The target is a type II toxin-antitoxin system VapC family toxin from Cyanophyceae; the sequence used may be one domain of it.

Target sequence: MKVLFDTSVLVAAFEVSHSRHSVCLPWLQRAQEKEIDGYLSTHTLAELYSVLTRLPVRPPISPPLAQRLVDSKLRLKSGNHKRFLLV

Starting binder, a minibinder: SSESRRLRGLFESLKIIINMLNSPEAQEVMNGEEADSEEGRILRAIKEVLEGPAEYAAEVDPELGREFIAALNA

Folding the sequences together gives this model.
């Protein structure tokens, strides 16, 4: 089964306190165990980058660089169709 | 410790992204003829931003940090 994961599912899976964590984490785990073929679009990858810079860990020095990349360099074109298989 | 446990949970959830970054398809996009594409730039940016959590994990729990760093460089 092929599943396209969006950013909201990923955020919920990463955050234990998220109201949908218990529903979303098993889907991520099924893709991890290769029970399903999980995919991420380029658009979801760009949003994921922003999510990852805000994780509650001691961040690297370069959150400002991360924000510049999102704001100025990683703009997505309409109709972007590339997808990346989660393994 | 509770911080070690939290970071291990986060690493386990992030492992699927890390494995995708290490896949032949992603590696070709990041390092091949498409390296300057939007996709290549974003994949490398994601890998770069994950180095921060890996370094922090190594400070809190050296074994977890080694696993995290090894996964990123697989």

All the structures here are computed, and so are the outcomes, each read from how a structure prediction model scores one interface against another; nothing was measured.

The first round puts tryptophan in place of Leu14, a residue of the binder's first helix whose side chain packs against Phe14 of the target. The result is a predicted loss, so the starting design remains the baseline. Trp14 still meets the target's Phe14 and also reaches Leu48 and Leu52, while contact between the binder's Tyr56 and the target's Val57 disappears. More aromatic surface does not pay here, perhaps because the large ring system is hard to accommodate without disturbing contacts elsewhere.

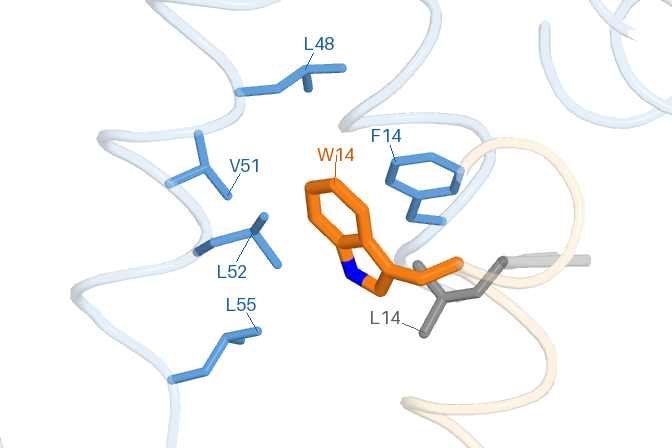
Tryptophan in place of the binder's Leu14 (old side chain gray, new one orange), with target residues Phe14, Val51, Leu52, Leu48 and Leu55 in blue. Here and below, any dashes link polar atoms that lie close in one sampled model; only those that persist from model to model count as bonds in the text.

In the next round, proline takes the place of Ser13, the neighboring residue on helix 1, which also rests against the target's Phe14. The new design is expected to be a stronger binder, and it becomes the baseline. Pro13 touches Ala13, Phe14 and Leu25 of the target, a wholly nonpolar group. The likely reason is that a compact nonpolar ring suits these neighbors better than a polar hydroxyl. The gain comes even though the salt bridge between the binder's Glu59 and the target's Arg58 is lost.

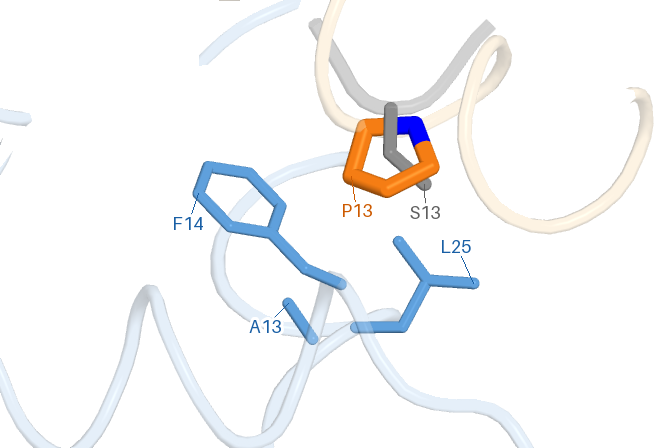
Proline in place of the binder's Ser13, with target residues Ala13, Phe14 and Leu25.

Two neighbors on helix 3 then change together: methionine in place of Glu38, which lies against the target's Leu76, and aspartate in place of Glu39, which contacts Thr42, Lys82 and Phe84. Predicted affinity falls, and the baseline stands. Met38 keeps its contact with Leu76. Asp39 hydrogen-bonds to Thr42 and still meets Lys82, but no longer reaches Phe84. The shorter acidic side chain may explain that lost contact, though the pair cannot be separated.

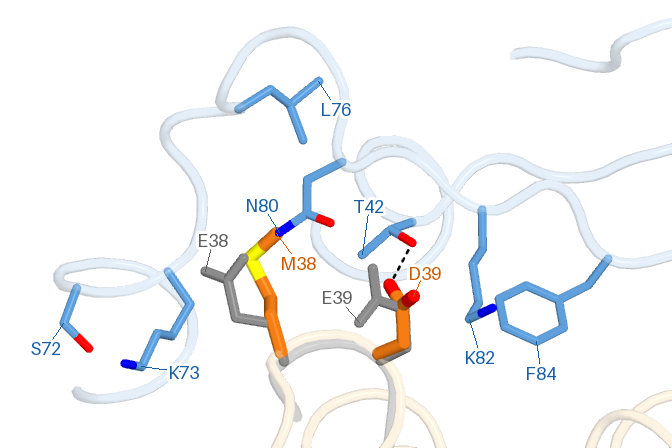
Methionine in place of the binder's Glu38 and aspartate in place of Glu39, with target residues Thr42, Ser72, Lys73, Leu76, Asn80, Lys82 and Phe84.

Isoleucine in place of Val29 is a conservative substitution on the short second helix, where the valine packs against Phe84 of the target. By the score the two designs are practically level, and the baseline is kept. Ile29 sits against Arg83 instead of Phe84, and several contacts from helix 1 are redistributed. One nonpolar side chain has replaced another of similar size, which fits the absence of any clear change.

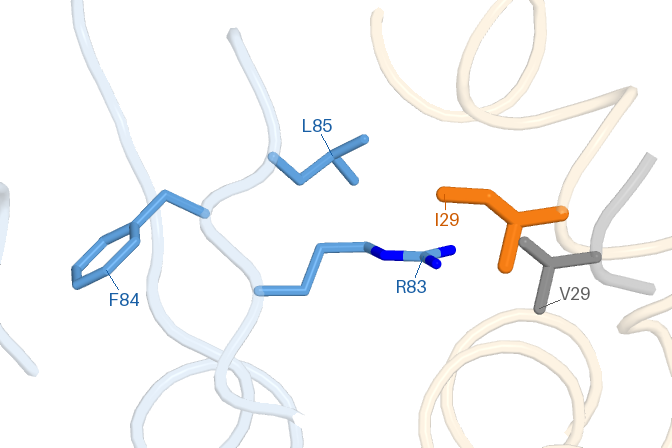
Isoleucine in place of the binder's Val29, with target residues Arg83, Phe84 and Leu85.

Helix 3 is altered at two positions in the following round: lysine in place of Glu38, the residue beside the target's Leu76, and glutamate in place of Ala45, which nestles against Tyr49 and Leu69. A large predicted loss follows, and neither substitution is carried forward. The model places neither new side chain with confidence, so there are no dependable contacts to interpret. A charge near Tyr49 and Leu69 is a plausible problem, but the lysine may share the blame.

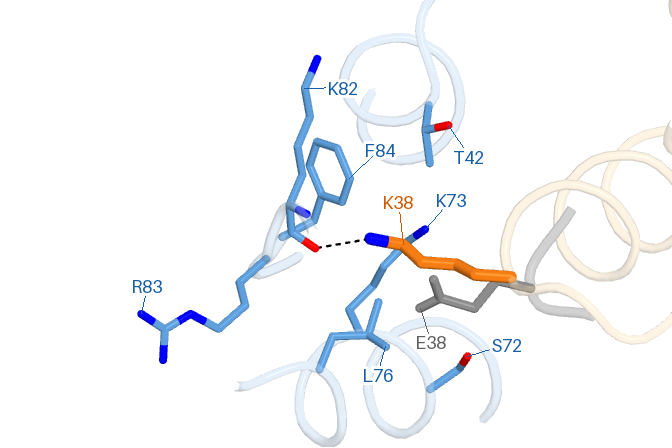
Lysine in place of the binder's Glu38, with target residues Thr42, Ser72, Lys73, Leu76, Lys82, Arg83 and Phe84.

Leucine now stands in place of Glu39, alone this time; the glutamate contacts Thr42, Lys82 and Phe84 of the target. Predicted affinity is essentially unchanged, so the baseline stays put. Leu39 makes only slight contact with Thr42 and Leu45, while Met20 on helix 1 shifts from Phe84 toward Leu40 and Leu85. Removing the charge is tolerated in the model, but this branched side chain gains little contact of its own.

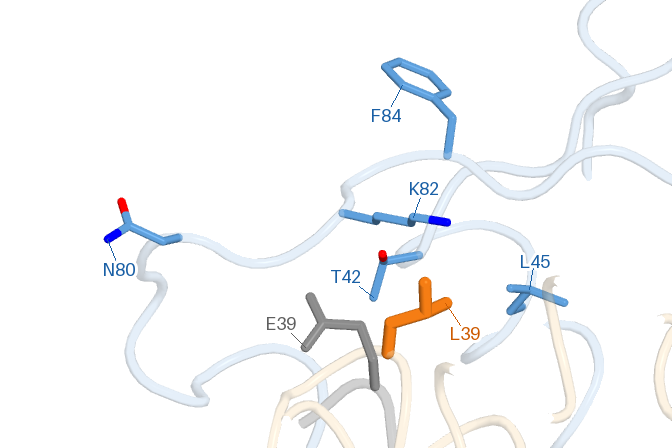
Leucine in place of the binder's Glu39, with target residues Thr42, Leu45, Asn80, Lys82 and Phe84.

Another round combines alanine in place of Gly9, a helix 1 residue that just grazes the target's Val16, with methionine in place of Glu39 and its contacts to Thr42, Lys82 and Phe84. This version is superior by the score and becomes the new baseline. Ala9 touches Val16 as lightly as glycine did. Met39 spans Thr42, Leu45, Lys82, Arg83, Phe84 and Leu85. Its long, flexible, nonpolar chain probably helps it cover this mixed surface, although the alanine may contribute to the gain.

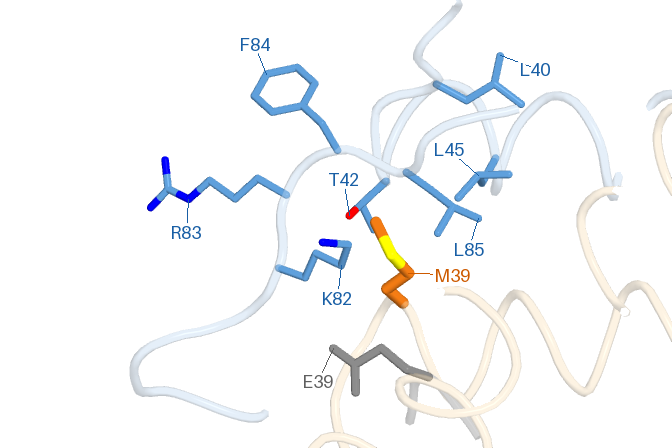
Methionine in place of the binder's Glu39, with target residues Leu40, Thr42, Leu45, Lys82, Arg83, Phe84 and Leu85.

Glutamine in place of Gly52 comes next, toward the end of helix 3, where the glycine only brushes the target's Pro59. The substitution is expected to reduce affinity greatly, and the baseline is retained. Gln52 does find a contact, with Ile61, but the binder's Glu25 loses its salt bridge to Lys82 and Val29 also leaves that lysine. A larger, polar side chain beside nonpolar Ile61 may be a poor match.

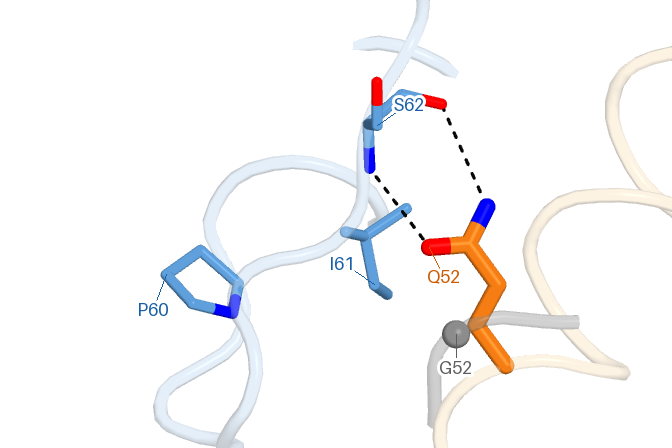
Glutamine in place of the binder's Gly52, with target residues Pro60, Ile61 and Ser62.

The same glutamine in place of Gly52 is then paired with histidine in place of Pro53, whose ring packs on the target's Val57. The double variant is inferior by the score, though not as severely as the glutamine alone, and the baseline holds. Gln52 has no lasting contact with the target. His53 stays near Val57 and hydrogen-bonds to the backbone of Leu52, but Pro13 loses Ala13 and Leu25. One new polar contact evidently does not make up for the other changes.

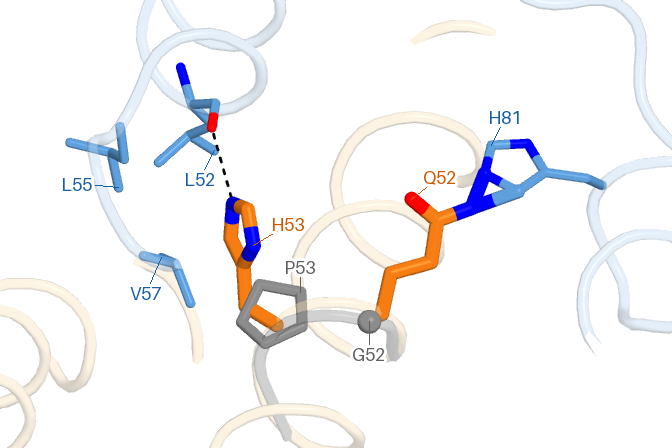
Glutamine in place of the binder's Gly52 and histidine in place of Pro53, the old binder laid onto the new pose, with target residues Leu52, Leu55, Val57 and His81.

Isoleucine in place of Pro13 returns to helix 1, where the proline touches the target's Ala13, Phe14 and Leu25. The model predicts a large loss, and Pro13 stays in the baseline. Ile13 has no reliably placed side chain, so its contacts cannot be read. Since isoleucine is nonpolar too, hydrophobic character alone does not seem to be enough; its bulkier, branched shape may fit less well.

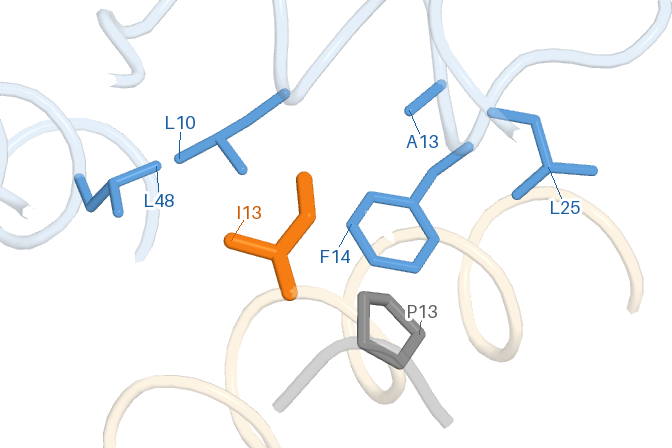
Isoleucine in place of the binder's Pro13, with target residues Leu10, Ala13, Phe14, Leu25 and Leu48.

Two earlier substitutions meet in the next round: isoleucine in place of Val29, which in this baseline lies against the target's Lys82, and histidine in place of Pro53, which packs on Val57. Together they are expected to give a weaker binder, and the baseline is unchanged. Ile29 makes only fleeting contact with Leu85. His53 keeps Val57 and hydrogen-bonds to the backbone of Leu52, yet both Glu25 and Glu34 of the binder lose their contacts with Lys82. The lost charge pairing may matter, but the two substitutions are not resolved.

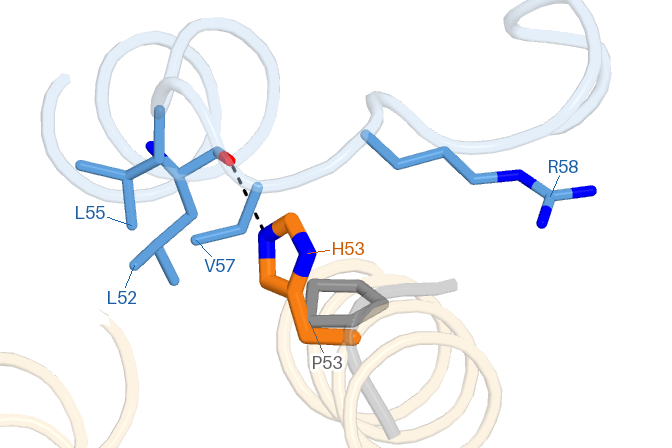
Histidine in place of the binder's Pro53, with target residues Leu52, Leu55, Val57 and Arg58.

Tryptophan in place of Arg6 and arginine in place of Met39 are tried together. Arg6, on helix 1, hydrogen-bonds to the backbone of the target's Pro56; Met39 covers the patch from Thr42 and Leu45 to Leu85. Predicted affinity falls sharply, and the baseline survives. Trp6 packs on Pro56 and Val57 without the hydrogen bond. Arg39 bonds to the backbone of Phe84 but gives up Leu45, Arg83 and Leu85. Adding positive charge near Lys82 and Arg83 is probably unfavorable, though Trp6 could also contribute.

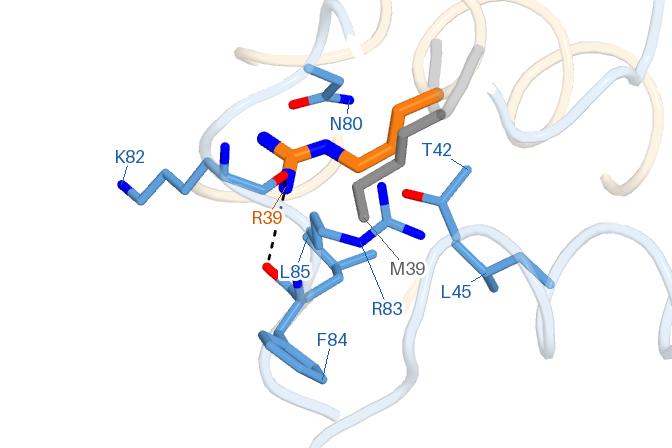
Arginine in place of the binder's Met39, with target residues Thr42, Leu45, Asn80, Lys82, Arg83, Phe84 and Leu85.

On helix 3, glutamine in place of Leu43 joins serine in place of Val49. The leucine packs on the target's Leu45 and Leu85, the valine on Tyr49, Leu52 and Thr53. The pair brings a large predicted loss and is set aside. Gln43 keeps only Leu85, while Ser49 touches Tyr49 and Ile61. Both replacements put polar groups into largely nonpolar surroundings, a likely cost that cannot be divided between them.

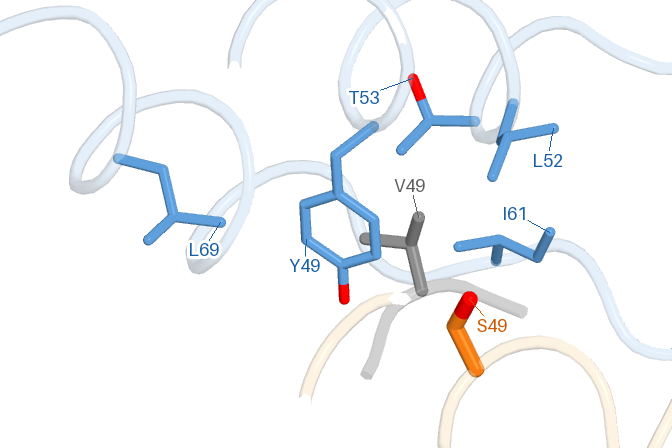
Serine in place of the binder's Val49, with target residues Tyr49, Leu52, Thr53, Ile61 and Leu69.

Tyrosine in place of Val29, which contacts the target's Lys82, is combined with glutamine in place of Glu48, which packs on Leu65 and forms a salt bridge with Arg68. The double variant is far inferior by the score, leaving the baseline as it was. Tyr29 settles into no stable contact, and Gln48 only skims Leu69. Glutamine has no charge with which to pair with Arg68, a probable part of the loss, but the tyrosine is not excluded as a cause.

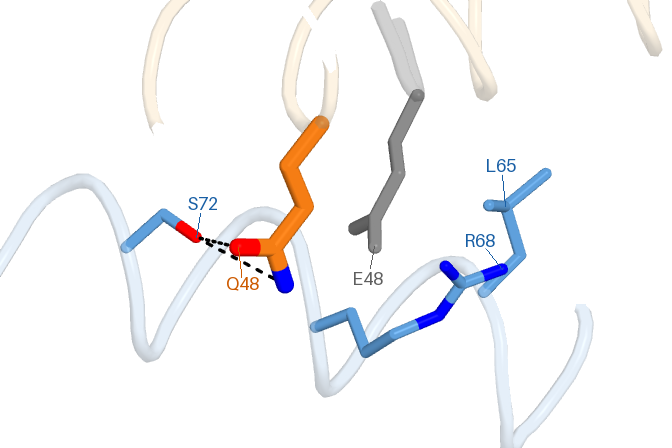
Glutamine in place of the binder's Glu48, with target residues Leu65, Arg68 and Ser72.

Methionine in place of Ala45, which lies against the target's Tyr49 and Leu69, is tested alongside glutamine in place of Pro53, which packs on Val57. Again the predicted loss is large, and the baseline does not move. Met45 retains Tyr49 but loses Leu69; Gln53 still touches Val57. Arg6 also gives up its hydrogen bond to the backbone of Pro56. The extra bulk at position 45 may be hard to fit, though the combination leaves this uncertain.

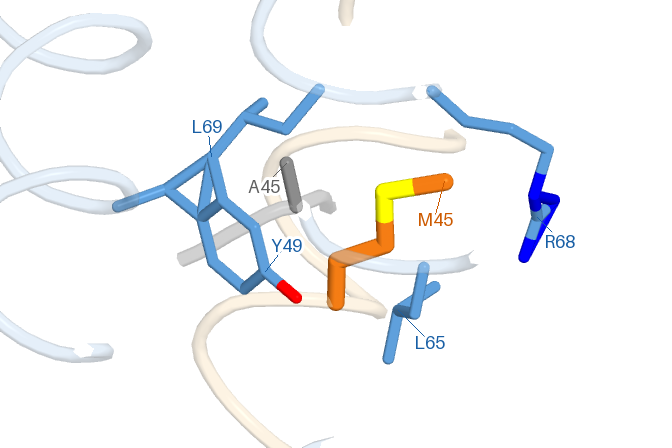
Methionine in place of the binder's Ala45, with target residues Tyr49, Leu65, Arg68 and Leu69.

Arginine in place of Leu10 changes a helix 1 residue that packs on the target's Leu55. The variant is expected to be a weaker binder, and leucine is kept. Arg10 loses Leu55 and comes only marginally near Glu15, despite the opposite charge. Arg6 and Pro13 lose contacts as well. Exchanging a nonpolar side chain for a charged one beside Leu55 is the likely drawback.

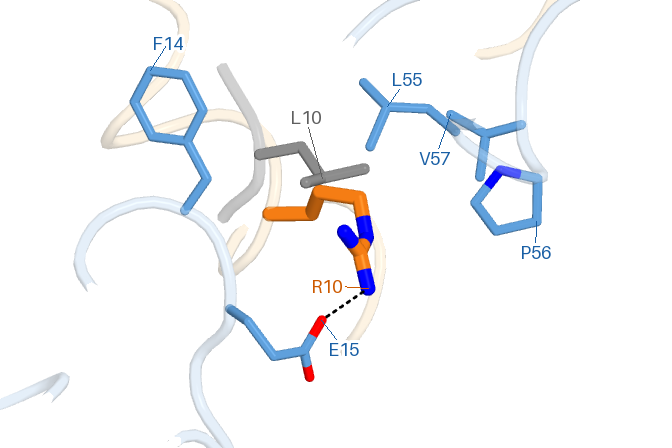
Arginine in place of the binder's Leu10, with target residues Phe14, Glu15, Leu55, Pro56 and Val57.

Glutamine in place of Glu12, which lightly touches the target's Leu25 and Gln29 from helix 1, accompanies lysine in place of Leu43, which packs on Leu45 and Leu85. Together they produce a large predicted loss, and the baseline is left intact. Neither new side chain has a dependable position. A positive charge where Leu43 meets two leucines is a reasonable suspect, but the effect of Gln12 is not isolated.

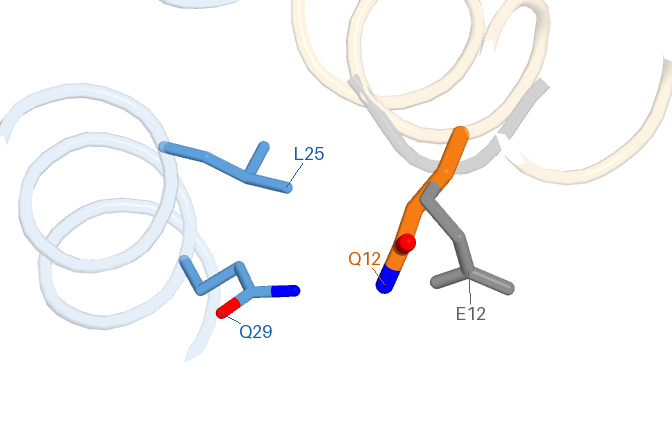
Glutamine in place of the binder's Glu12, with target residues Leu25 and Gln29.

The best design overall is therefore the one carrying Ala9, Pro13 and Met39. It is predicted to be a far stronger binder than the starting design, with a confidently modelled interface; whether it binds in reality is unknown.

Best design: SSESRRLRALFEPLKIIINMLNSPEAQEVMNGEEADSEMGRILRAIKEVLEGPAEYAAEVDPELGREFIAALNA

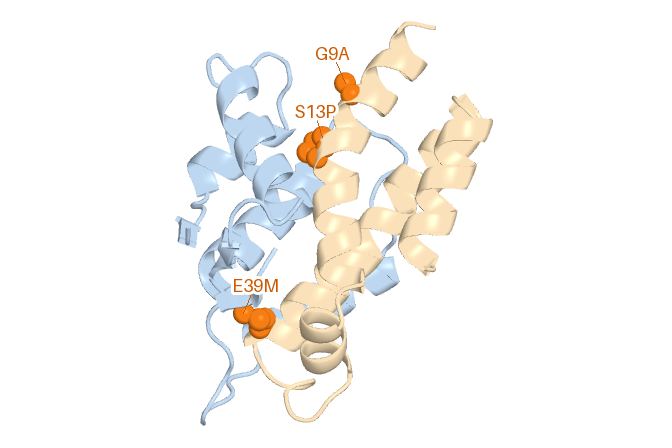
The whole complex, target pale blue and binder pale orange, with the side chains that differ from the starting design shown as orange spheres.

For this target, the predictions favor a binder whose first and third helices carry a largely nonpolar interface. On helix 1, position 13 favors compact proline over serine or isoleucine, against the target's Ala13, Phe14 and Leu25. Leucine is preferred to tryptophan at position 14 and to arginine at position 10. On helix 3, long, nonpolar methionine looks best at position 39, though its gain arrived together with Ala9; leucine there was merely neutral. Glycine at position 52 is clearly favored over glutamine.

Other lessons are less certain because the substitutions came in pairs. Leu43 and Val49 are best left nonpolar, Ala45 small, and Pro53 unchanged. Glu48 appears worth keeping opposite the target's Arg68, as does Arg6 beside Pro56. Position 29 tolerates isoleucine in place of valine when changed alone, while tyrosine appears only in a much weaker pair. What to avoid, then, is added charge or polarity against the target's leucines, and extra bulk where the fit is already close. A new contact is not in itself a sign of improvement: several variants gain one and are still predicted to bind less well.